Reading mutations in a minibinder for an rRNA methyltransferase

The binder covers an exposed helix and the edge of the neighbouring strands on its target, 23S rRNA (cytidine1920-2'-O)/16S rRNA (cytidine1409-2'-O)-methyltransferase. This surface mixes nonpolar side chains with charged ones. All structures and binding effects here come from computation, and none from measurement.

Target sequence: MRLDVALVERGFARSRSQAQALIKAGAVSVNGQPIQKSSFVYESDMRLHVAQSDVTQYVSRGGIKLAGALDKLELDVKGLTAIDMGQSTGGFTDCLLQRDVAKVVGVDVGRDQLVQSVRVDPRVVCYEGINGRELPTQALLSHTANSQGFDLAVMDVSFISQTLIIPSLVPLLKKGAHLLSLVKPQFELQPEHIGKNGLVKTNQSYPFVELKIRECLASLGMQVQYYFPSDIEGGDGNKEFFIFARK

Starting binder: DEDDLDEEDFENPGEYHKYMQKKLVRQWFAGVEQGRNIDDLSDEQVEELKEMMREAGMDELLELFERYLRRIR

Folding the sequences together gives this model.
């Protein structure tokens, strides 16, 4: 059995992503030896020791990114009804839950990716297999007070420009509500800006990404209040940013 | 680091000038520890930023900037 799978099965991590972060951080020892290879073949007769680590606070690194953004903005989510676009394993949802959000409605193109501990939370509603460009608007709104819309949208999408999703998302927001979105420049730029390693080739591309997203939001009546770097890079090493806009 | 180049790192003054204009344009965007916000530019500052983009040959960015400004002003 892979070590990362074993960590999840034995309750040391809530997801394989957390398990991999634990292993990479040097928190996992097998038979007294630190192991940093997630694919290490674990067998039940081996002694397993897992040291406490901060990397397990959220079910994925996405939670750490959102936590940093919420702290910078001094945004209190307590009691809000939020939509999580690109819910995936649930890092953003988990962060919101730990900050006492009242409800999170998750939307994801994938299926069965949400970590079980998040999925069973009574504050969480999941919509899986959903194309973000064609949202089930009335079904989503039915989870909000008088179908009036969400108090907050958070978004973490990959492999697609968020400008293709934002037009479907903005109508779901109440007047005065906010969008807080993780901007991934590698998915906003034409291929000539991207190196063979998947990294943005030059810092000169970043102004274009910012303006592209700002212009999209402005065309929909949203007011951008902040655009700022995420505290940590994406898993591929690319710089990422948050955009914060008000309806 | 691309942001640490001096004039002597360039074959001619024209290329250094474009580099400096691109550097100045970037200072108005993303992660501004200096508190800059393109939404708060005066008309004079807007025209200055457009000229920096023209001089740097950043035509696609200039077009997008002009389109954005029309939506918010």
């Amino acid at each position: 059995m892979r070590l990362d799978v074993a960590l999840v099965e034995r309750g040391f991590a809530r997801s394989r992503s957390q398990a991999q972060a634990l292993i990479k951080a040097g928190a996992v020892s097998v038979n007294g030896q630190p192991i940093q290879k997630s694919s290490f073949v674990y067998e039940s007769d081996m002694r397993l020791h897992v040291a406490q680590s901060d990397v397990t606070q959220y079910v994925s690194r996405g939670g750490i990114k959102l936590a940093g953004a919420l702290d910078k903005l001094e945004l209190d989510v307590k009691g809000l009804t939020a939509i999580d676009m690109g819910q995936s394993t649930g890092g953003f949802t988990d962060c919101l839950l730990q900050r006492d959000v009242a409800k999170v409605v998750g939307v994801d193109v994938g299926r069965d990716q949400l970590v079980q501990s998040v999925r069973v939370d009574p504050r969480v509603v999941c919509y899986e297999g959903i194309n973000g460009r064609e949202l089930p608007t009335q079904a989503l709104l039915s989870h909000t007070a008088n179908s009036q819309g969400f108090d907050l949208a958070v978004m973490d999408v990959s492999f697609i420009s968020q400008t293709l999703i934002i037009p479907s998302l903005v109508p779901l927001l109440k007047k005065g509500a906010h969008l807080l979105s993780l901007v991934k420049p590698q998915f906003e730029l034409q291929p000539e800006h991207i190196g063979k390693n998947g990294l943005v080739k030059t810092n000169q591309s970043y102004p274009f990404v910012e303006l592209k997203i700002r212009e999209c939001l402005a065309s929909l009546g949203m007011q951008v209040q902040y655009y700022f770097p995420s505290d940590i890079e994406g898993g591929d090493g690319n710089k990422e940013f948050f955009i914060f806009a008000r309806k | 680091d691309e942001d640490d180049l001096d004039e002597e790192d360039f074959e001619n003054p024209g290329e250094y000038h474009k580099y400096m204009q691109k550097k100045l344009v970037r200072q108005w965007f993303a992660g501004v520890e200096q508190g800059r916000n393109i939404d708060d530019l005066s008309d004079e500052q807007v025209e200055e930023l457009k000229e920096m983009m023209r001089e740097a040959g950043m035509d696609e960015l200039l077009e997008l900037f002009e389109r954005y400004l029309r939506r918010i002003r």

Residues numbered up to 73 belong to the binder, and those above 200 belong to the target. At the start, the binder's first helix lies near P207 and E210, a loop meets R214, and the third helix runs from F208 to S219. Each round is compared with the working design, the best one so far.

1. If we introduce E2→A + V25→F, should we expect the binder to improve? Yes, a large improvement is predicted. E2, in a loop, only grazes N203, and alanine makes no lasting contact. In the first helix, V25 has no steady partner, whereas phenylalanine rests against N203, Q204, Y206 and P207. The binder shifts: K22 and R26 lose contacts, Q21 reaches Q204, and W28 meets P207 and hydrogen-bonds to E210. The new seating may matter as much as either side chain. Both mutations are kept.

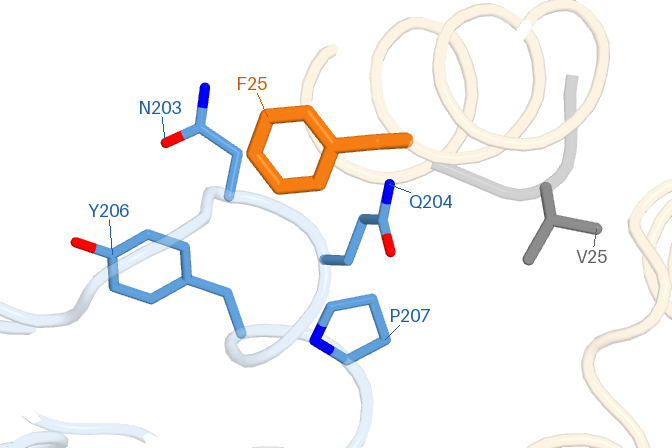
V25→F beside target N203, Q204, Y206 and P207, with the old binder overlaid on the new pose, the old side chain gray, the new one orange and target residues blue. Dashes in these pictures mark polar contacts in a single prediction; the discussion ignores those that don't recur across predictions.

2. How does R71→L change binding? It is predicted to erode it severely. R71, in the third helix, forms a salt bridge with E215 and lies against A218 and S219. Leucine cannot pair with a charge, which may matter in this particular design, but the variant has no reliable placement from which to read a cause. R71 stays.

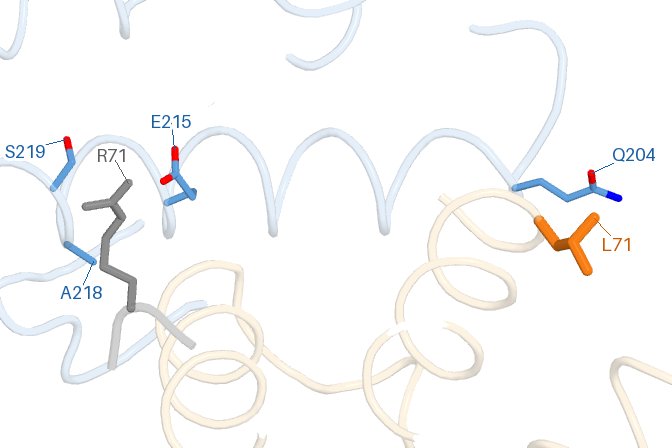
R71→L overlaid on the earlier pose, near target E215, A218 and S219.

3. What is the verdict on F29→N: tighter, looser or the same? Tighter, by prediction. F29, in the first helix, presses against K239 and F241, while asparagine only brushes N203 and Y206. Elsewhere, Q21 leaves Q204, but E33 gains a salt bridge with K239, L64 reaches K212 and R71 settles against E215. Removing the ring may let neighbouring residues fit better. N29 joins the working design.

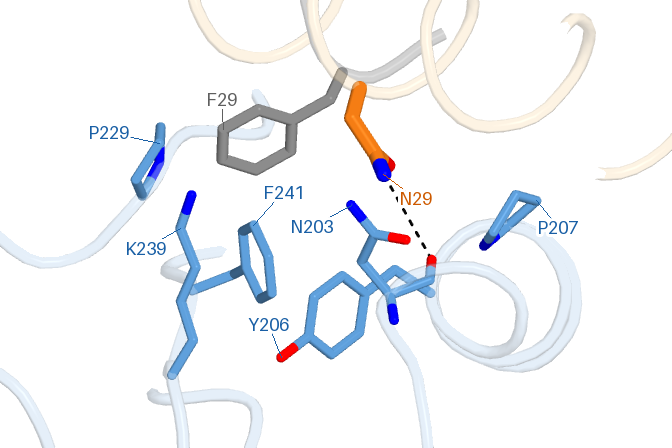
F29→N with target N203, Y206, K239 and F241.

4. True or false: V32→I + N37→T makes a weaker binder. True, it is predicted to be much weaker. V32, in the first helix, nestles against Y227, P229 and F241, and isoleucine loses F241. In the loop, N37 hydrogen-bonds to R214 and the backbone of Q225, whereas threonine hardly reaches R214. The R36 salt bridge with E210 also goes. Threonine is polar too, but probably lacks the reach of the asparagine amide. Neither mutation is kept.

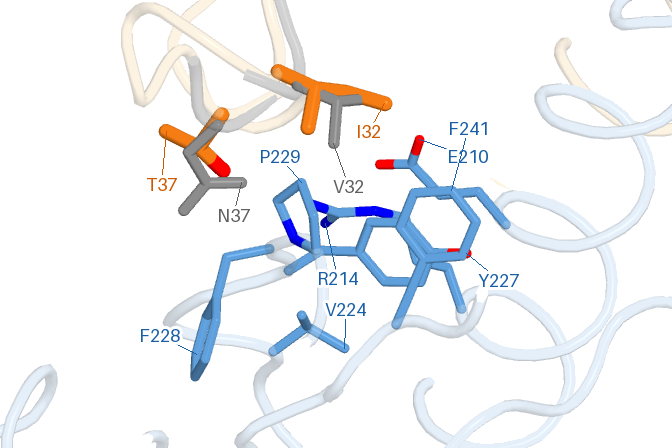
V32→I + N37→T among target R214, V224, Y227, P229 and F241.

5. Suppose someone swaps in L64→K + Y68→M. Is that an upgrade? No, a large downgrade is expected. In the third helix, L64 spans F208, L211, K212 and E215, but lysine keeps only F208. Methionine gives up the tyrosine's contact with A218 and its hydrogen bond to R214, and N37 loses its own bond to R214. Placing a charge on a largely nonpolar patch and removing a hydroxyl could both hurt. The pair is dropped.

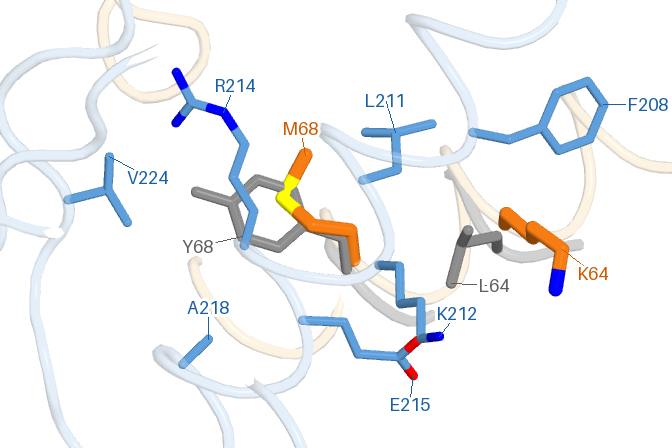
L64→K + Y68→M along target F208, L211, K212, R214, E215 and A218.

6. Does F25→Q + V32→I bind more tightly or more loosely than the working design? Neither; it is modelled to bind about as well. F25 lies on Q204 and P207, while glutamine lies on N203 and Q204 and hydrogen-bonds to their backbone. Isoleucine retains all of valine's partners this time, and I38 reaches E210. This casts more suspicion on N37→T in round 4, without proving it responsible. The working design is unchanged.

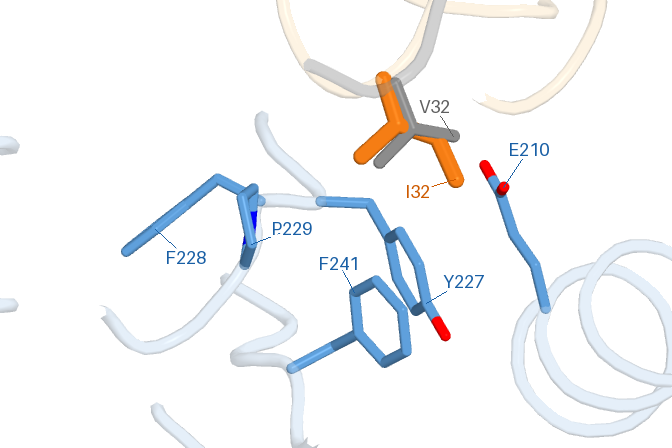
V32→I against target Y227, P229 and F241.

7. Should we expect R36→H + L64→Y to improve the binder? No, no meaningful change is predicted. Histidine, shorter and mostly uncharged, loses the loop's salt bridge with E210. Tyrosine keeps F208 and L211 but leaves K212 and E215. The salt bridge may be dispensable, and a ring may cover the nonpolar patch adequately, although opposing effects could cancel. Neither is adopted.

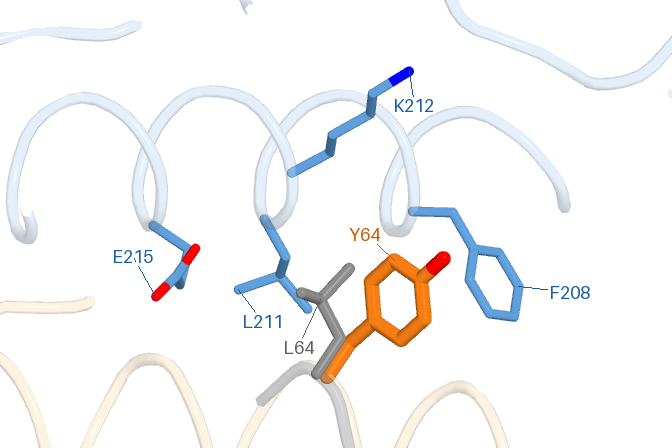
L64→Y beside target F208, L211, K212 and E215.

8. What does N29→Q + Y68→D do to binding? It is expected to weaken it greatly. N29 makes only glancing contacts, while Y68 covers L211, R214, E215 and A218. Aspartate removes that broad ring and would put a negative charge near E215. This is a plausible cause, but the variant cannot be placed with confidence, and glutamine may contribute. Both are discarded.

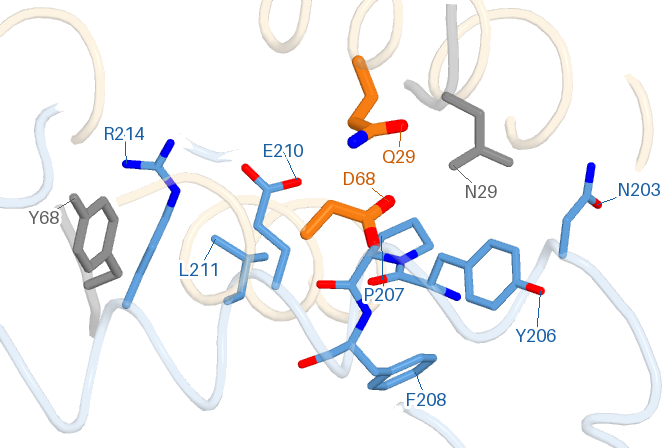
N29→Q + Y68→D overlaid on the earlier pose, with target N203, Y206, L211 and R214.

9. Is binding tighter, looser or the same with W28→F + N29→F? Far looser, according to the prediction. W28, in the first helix, covers P207, E210 and L211 and donates a hydrogen bond to E210. Phenylalanine has no ring NH and keeps only P207. F29 finds no stable partner, and the salt bridges from E33 and R36 disappear. The E33 loss fits round 3, though the two mutations cannot be separated here. W28 and N29 stay.

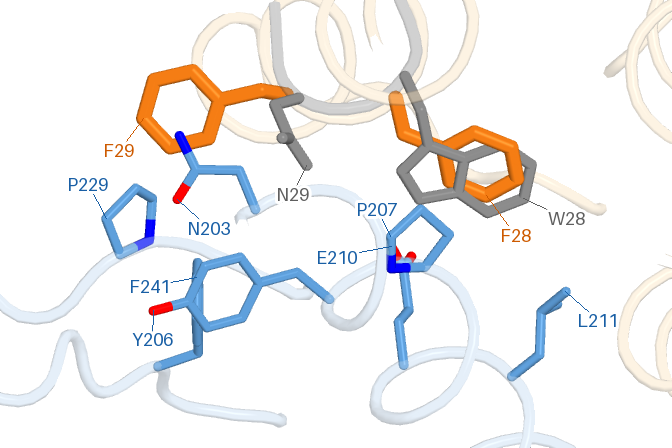
W28→F + N29→F near target N203, Y206, P207, E210 and L211.

10. True or false: F65→H + Y68→F weakens binding. True, and the predicted loss is large. F65, in the third helix, touches L211, a nonpolar partner less suited to histidine. Phenylalanine at 68 preserves the ring but lacks the hydroxyl that can bond to R214. No dependable pose emerges, so either explanation is tentative. The pair is set aside.

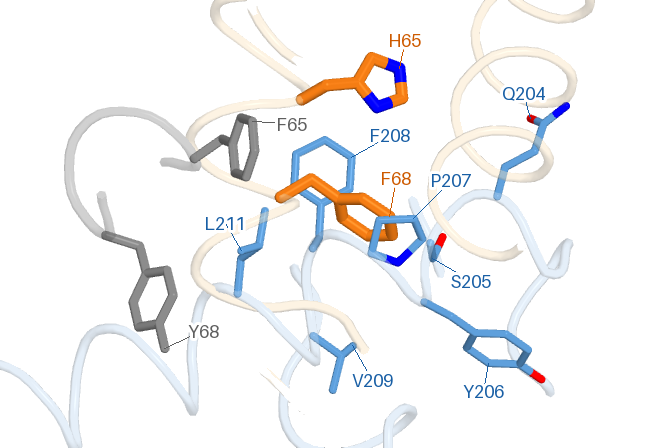
F65→H + Y68→F overlaid on the earlier pose, near target P207, F208 and L211.

11. Would swapping in N37→W + L64→D be an upgrade? No, the prediction is a downgrade. Tryptophan loses the hydrogen bonds to R214 and Q225 and merely skims E210. Aspartate, short and charged, retains only L211 of leucine's partners. R36 trades its E210 salt bridge for contact with Y226, and Y68 leaves E215. Both new side chains seem poorly matched to their surroundings, and neither is kept.

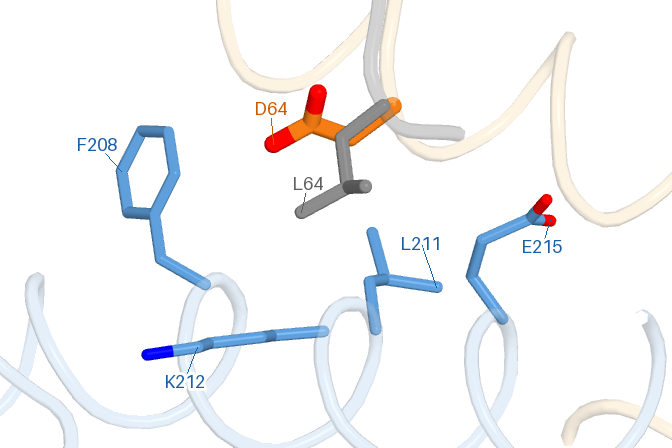
L64→D facing target F208, L211, K212 and E215.

12. Does the F25→T + R71→L variant hold the target more tightly or more loosely? More tightly, as computed. Threonine leaves P207 and sits against N203 and Q204, a polar setting that may suit it. Leucine loses the salt bridge but still lies against E215, A218 and S219. R71→L fared very badly alone in round 2, before N29 and T25 were present, so its effect appears to depend on the rest of the binder. The contacts do not clearly explain the gain. Both mutations enter the working design.

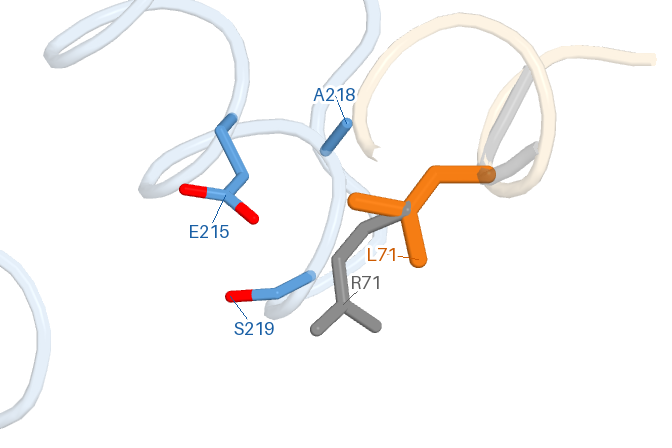
R71→L beside target E215, A218 and S219.

13. If we introduce D39→P + L71→A, should we expect an improvement? No, expect a steep decline. Proline removes the loop's salt bridge with R214 and restricts the backbone. Alanine scarcely touches A218, where leucine spans E215 to S219. Q21 regains Q204, but N37 loses its bond to Q225, R67 its packing on E215 and Y68 its contact with L211. The loop and third helix both seem to loosen, and the pair is rejected.

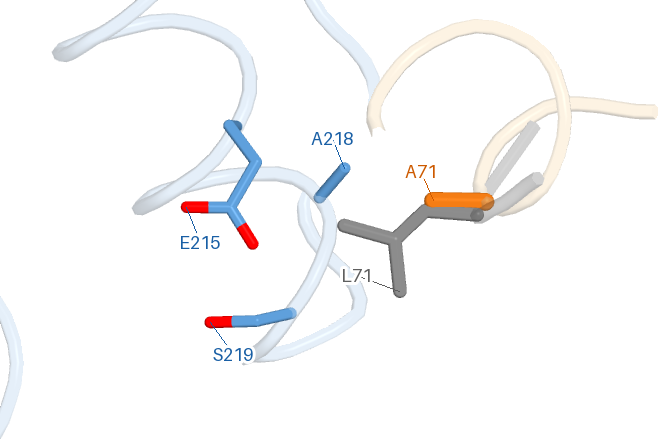
L71→A near target E215, A218 and S219.

14. How does L64→I + Y68→I affect binding? It is predicted to reduce it. I64 loses F208 and K212, while I68 loses A218 and the hydrogen bond to R214. M58 picks up F208, but the E33 and D39 salt bridges go, as does a bond from N37 to the V224 backbone. Isoleucine branches close to the backbone, so it may cover this surface less well despite being nonpolar. L64 and Y68 remain.

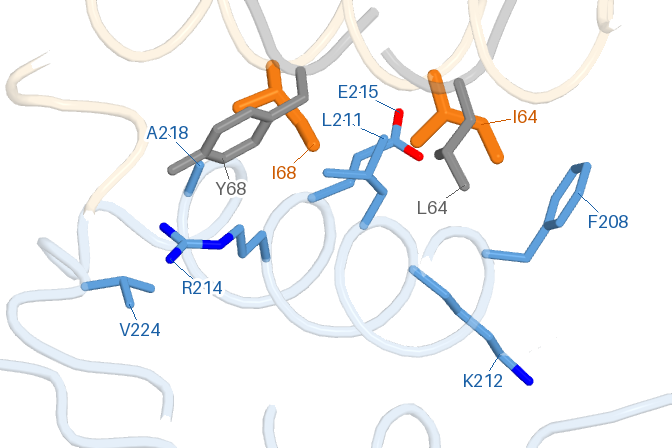
L64→I + Y68→I along target F208, L211, K212, R214, E215 and A218.

15. What is the verdict on N29→F + V32→P? Much looser binding is predicted. F29 rests on P207, but proline gives up valine's hold on Y227, P229 and F241 and may distort the first helix. The E33 and R36 salt bridges vanish, as in round 9, which also restores F29. N37 loses its bond to V224 as well. Neither mutation is carried forward.

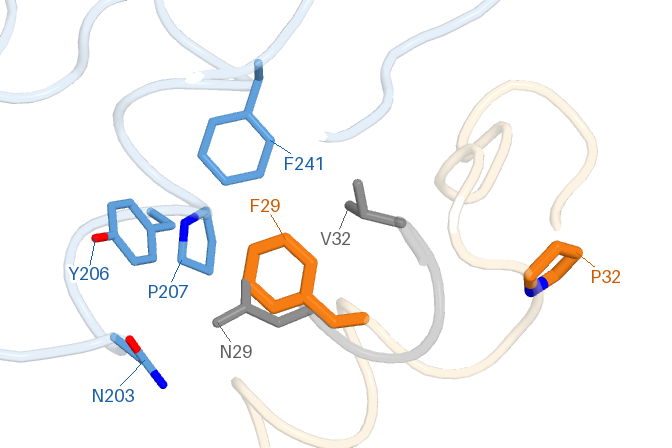
N29→F + V32→P with the old binder overlaid on the new pose, near target N203, Y206, P207 and F241.

16. True or false: E33→W makes the binder weaker. True, the computed decline is large. E33, in the first helix, pairs with K239. Tryptophan removes the charge and adds bulk, and the model no longer settles on a trustworthy pose. This mutation stands alone, so the position evidently matters, though charge and size cannot be told apart. E33 stays.

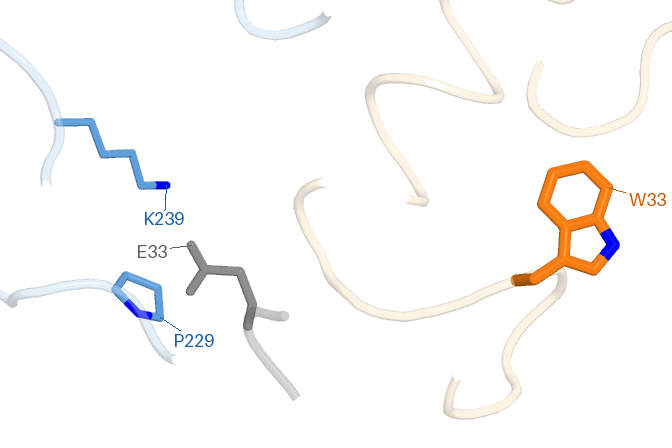
E33→W overlaid on the earlier pose, near target P229 and K239.

17. Suppose someone swaps in I38→W. Does that upgrade binding? No, a major downgrade is predicted. I38, in the loop, leans on R214. Tryptophan keeps that contact and adds packing and a hydrogen bond with E210. However, N37 loses its bonds to R214 and V224, and D39 loses its salt bridge. The larger ring probably displaces neighbours that contribute more than it does. I38 stays.

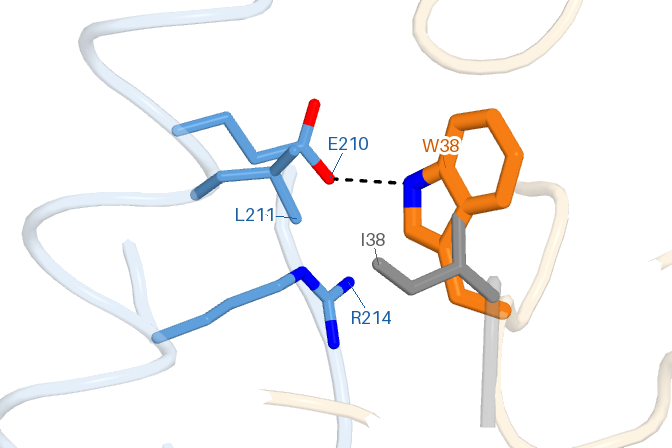
I38→W beside target E210, L211 and R214.

The best design overall comes from round 12 and is predicted to bind far better than the starting binder, with a confidently modelled interface. It differs from the start by E2→A + V25→T + F29→N + R71→L.

Final binder: DADDLDEEDFENPGEYHKYMQKKLTRQWNAGVEQGRNIDDLSDEQVEELKEMMREAGMDELLELFERYLRLIR

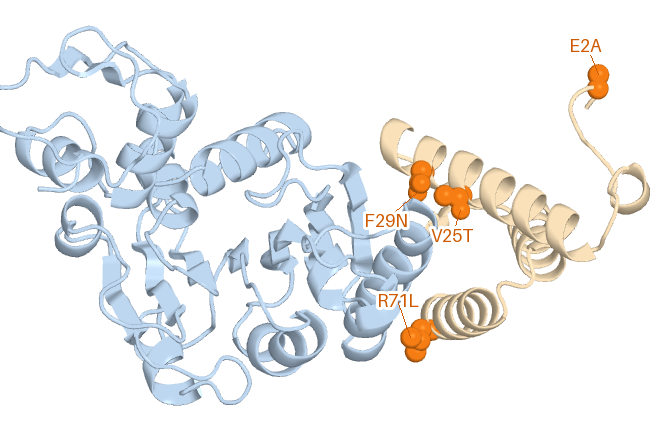
The final complex, with the target pale blue, the binder pale orange and side chains that differ from the start as orange spheres.

Along the target's helix, the predictions favor nonpolar cover from the binder's L61, L64 and F65 around F208 and L211, with Y68 adding a ring and a hydrogen bond to R214. R67 pairs with E215, and leucine suits position 71 in the final context. From the first helix, they favor W28 against P207 and E210, valine or isoleucine at 32 against Y227, P229 and F241, and glutamate at 33 for K239. A polar residue can serve at 25, and asparagine is preferred to phenylalanine at 29. In the loop, they favor N37, a compact I38 and an acidic D39 gathered around R214, while the R36 salt bridge seems less essential.

The clearest things to avoid are tryptophan at 33 or 38 and a restored ring at 29. The predictions also disfavor charges at 64, proline at 32 or 39, alanine at 71 and replacements of W28, N37 or Y68, although all of that evidence comes from paired mutations.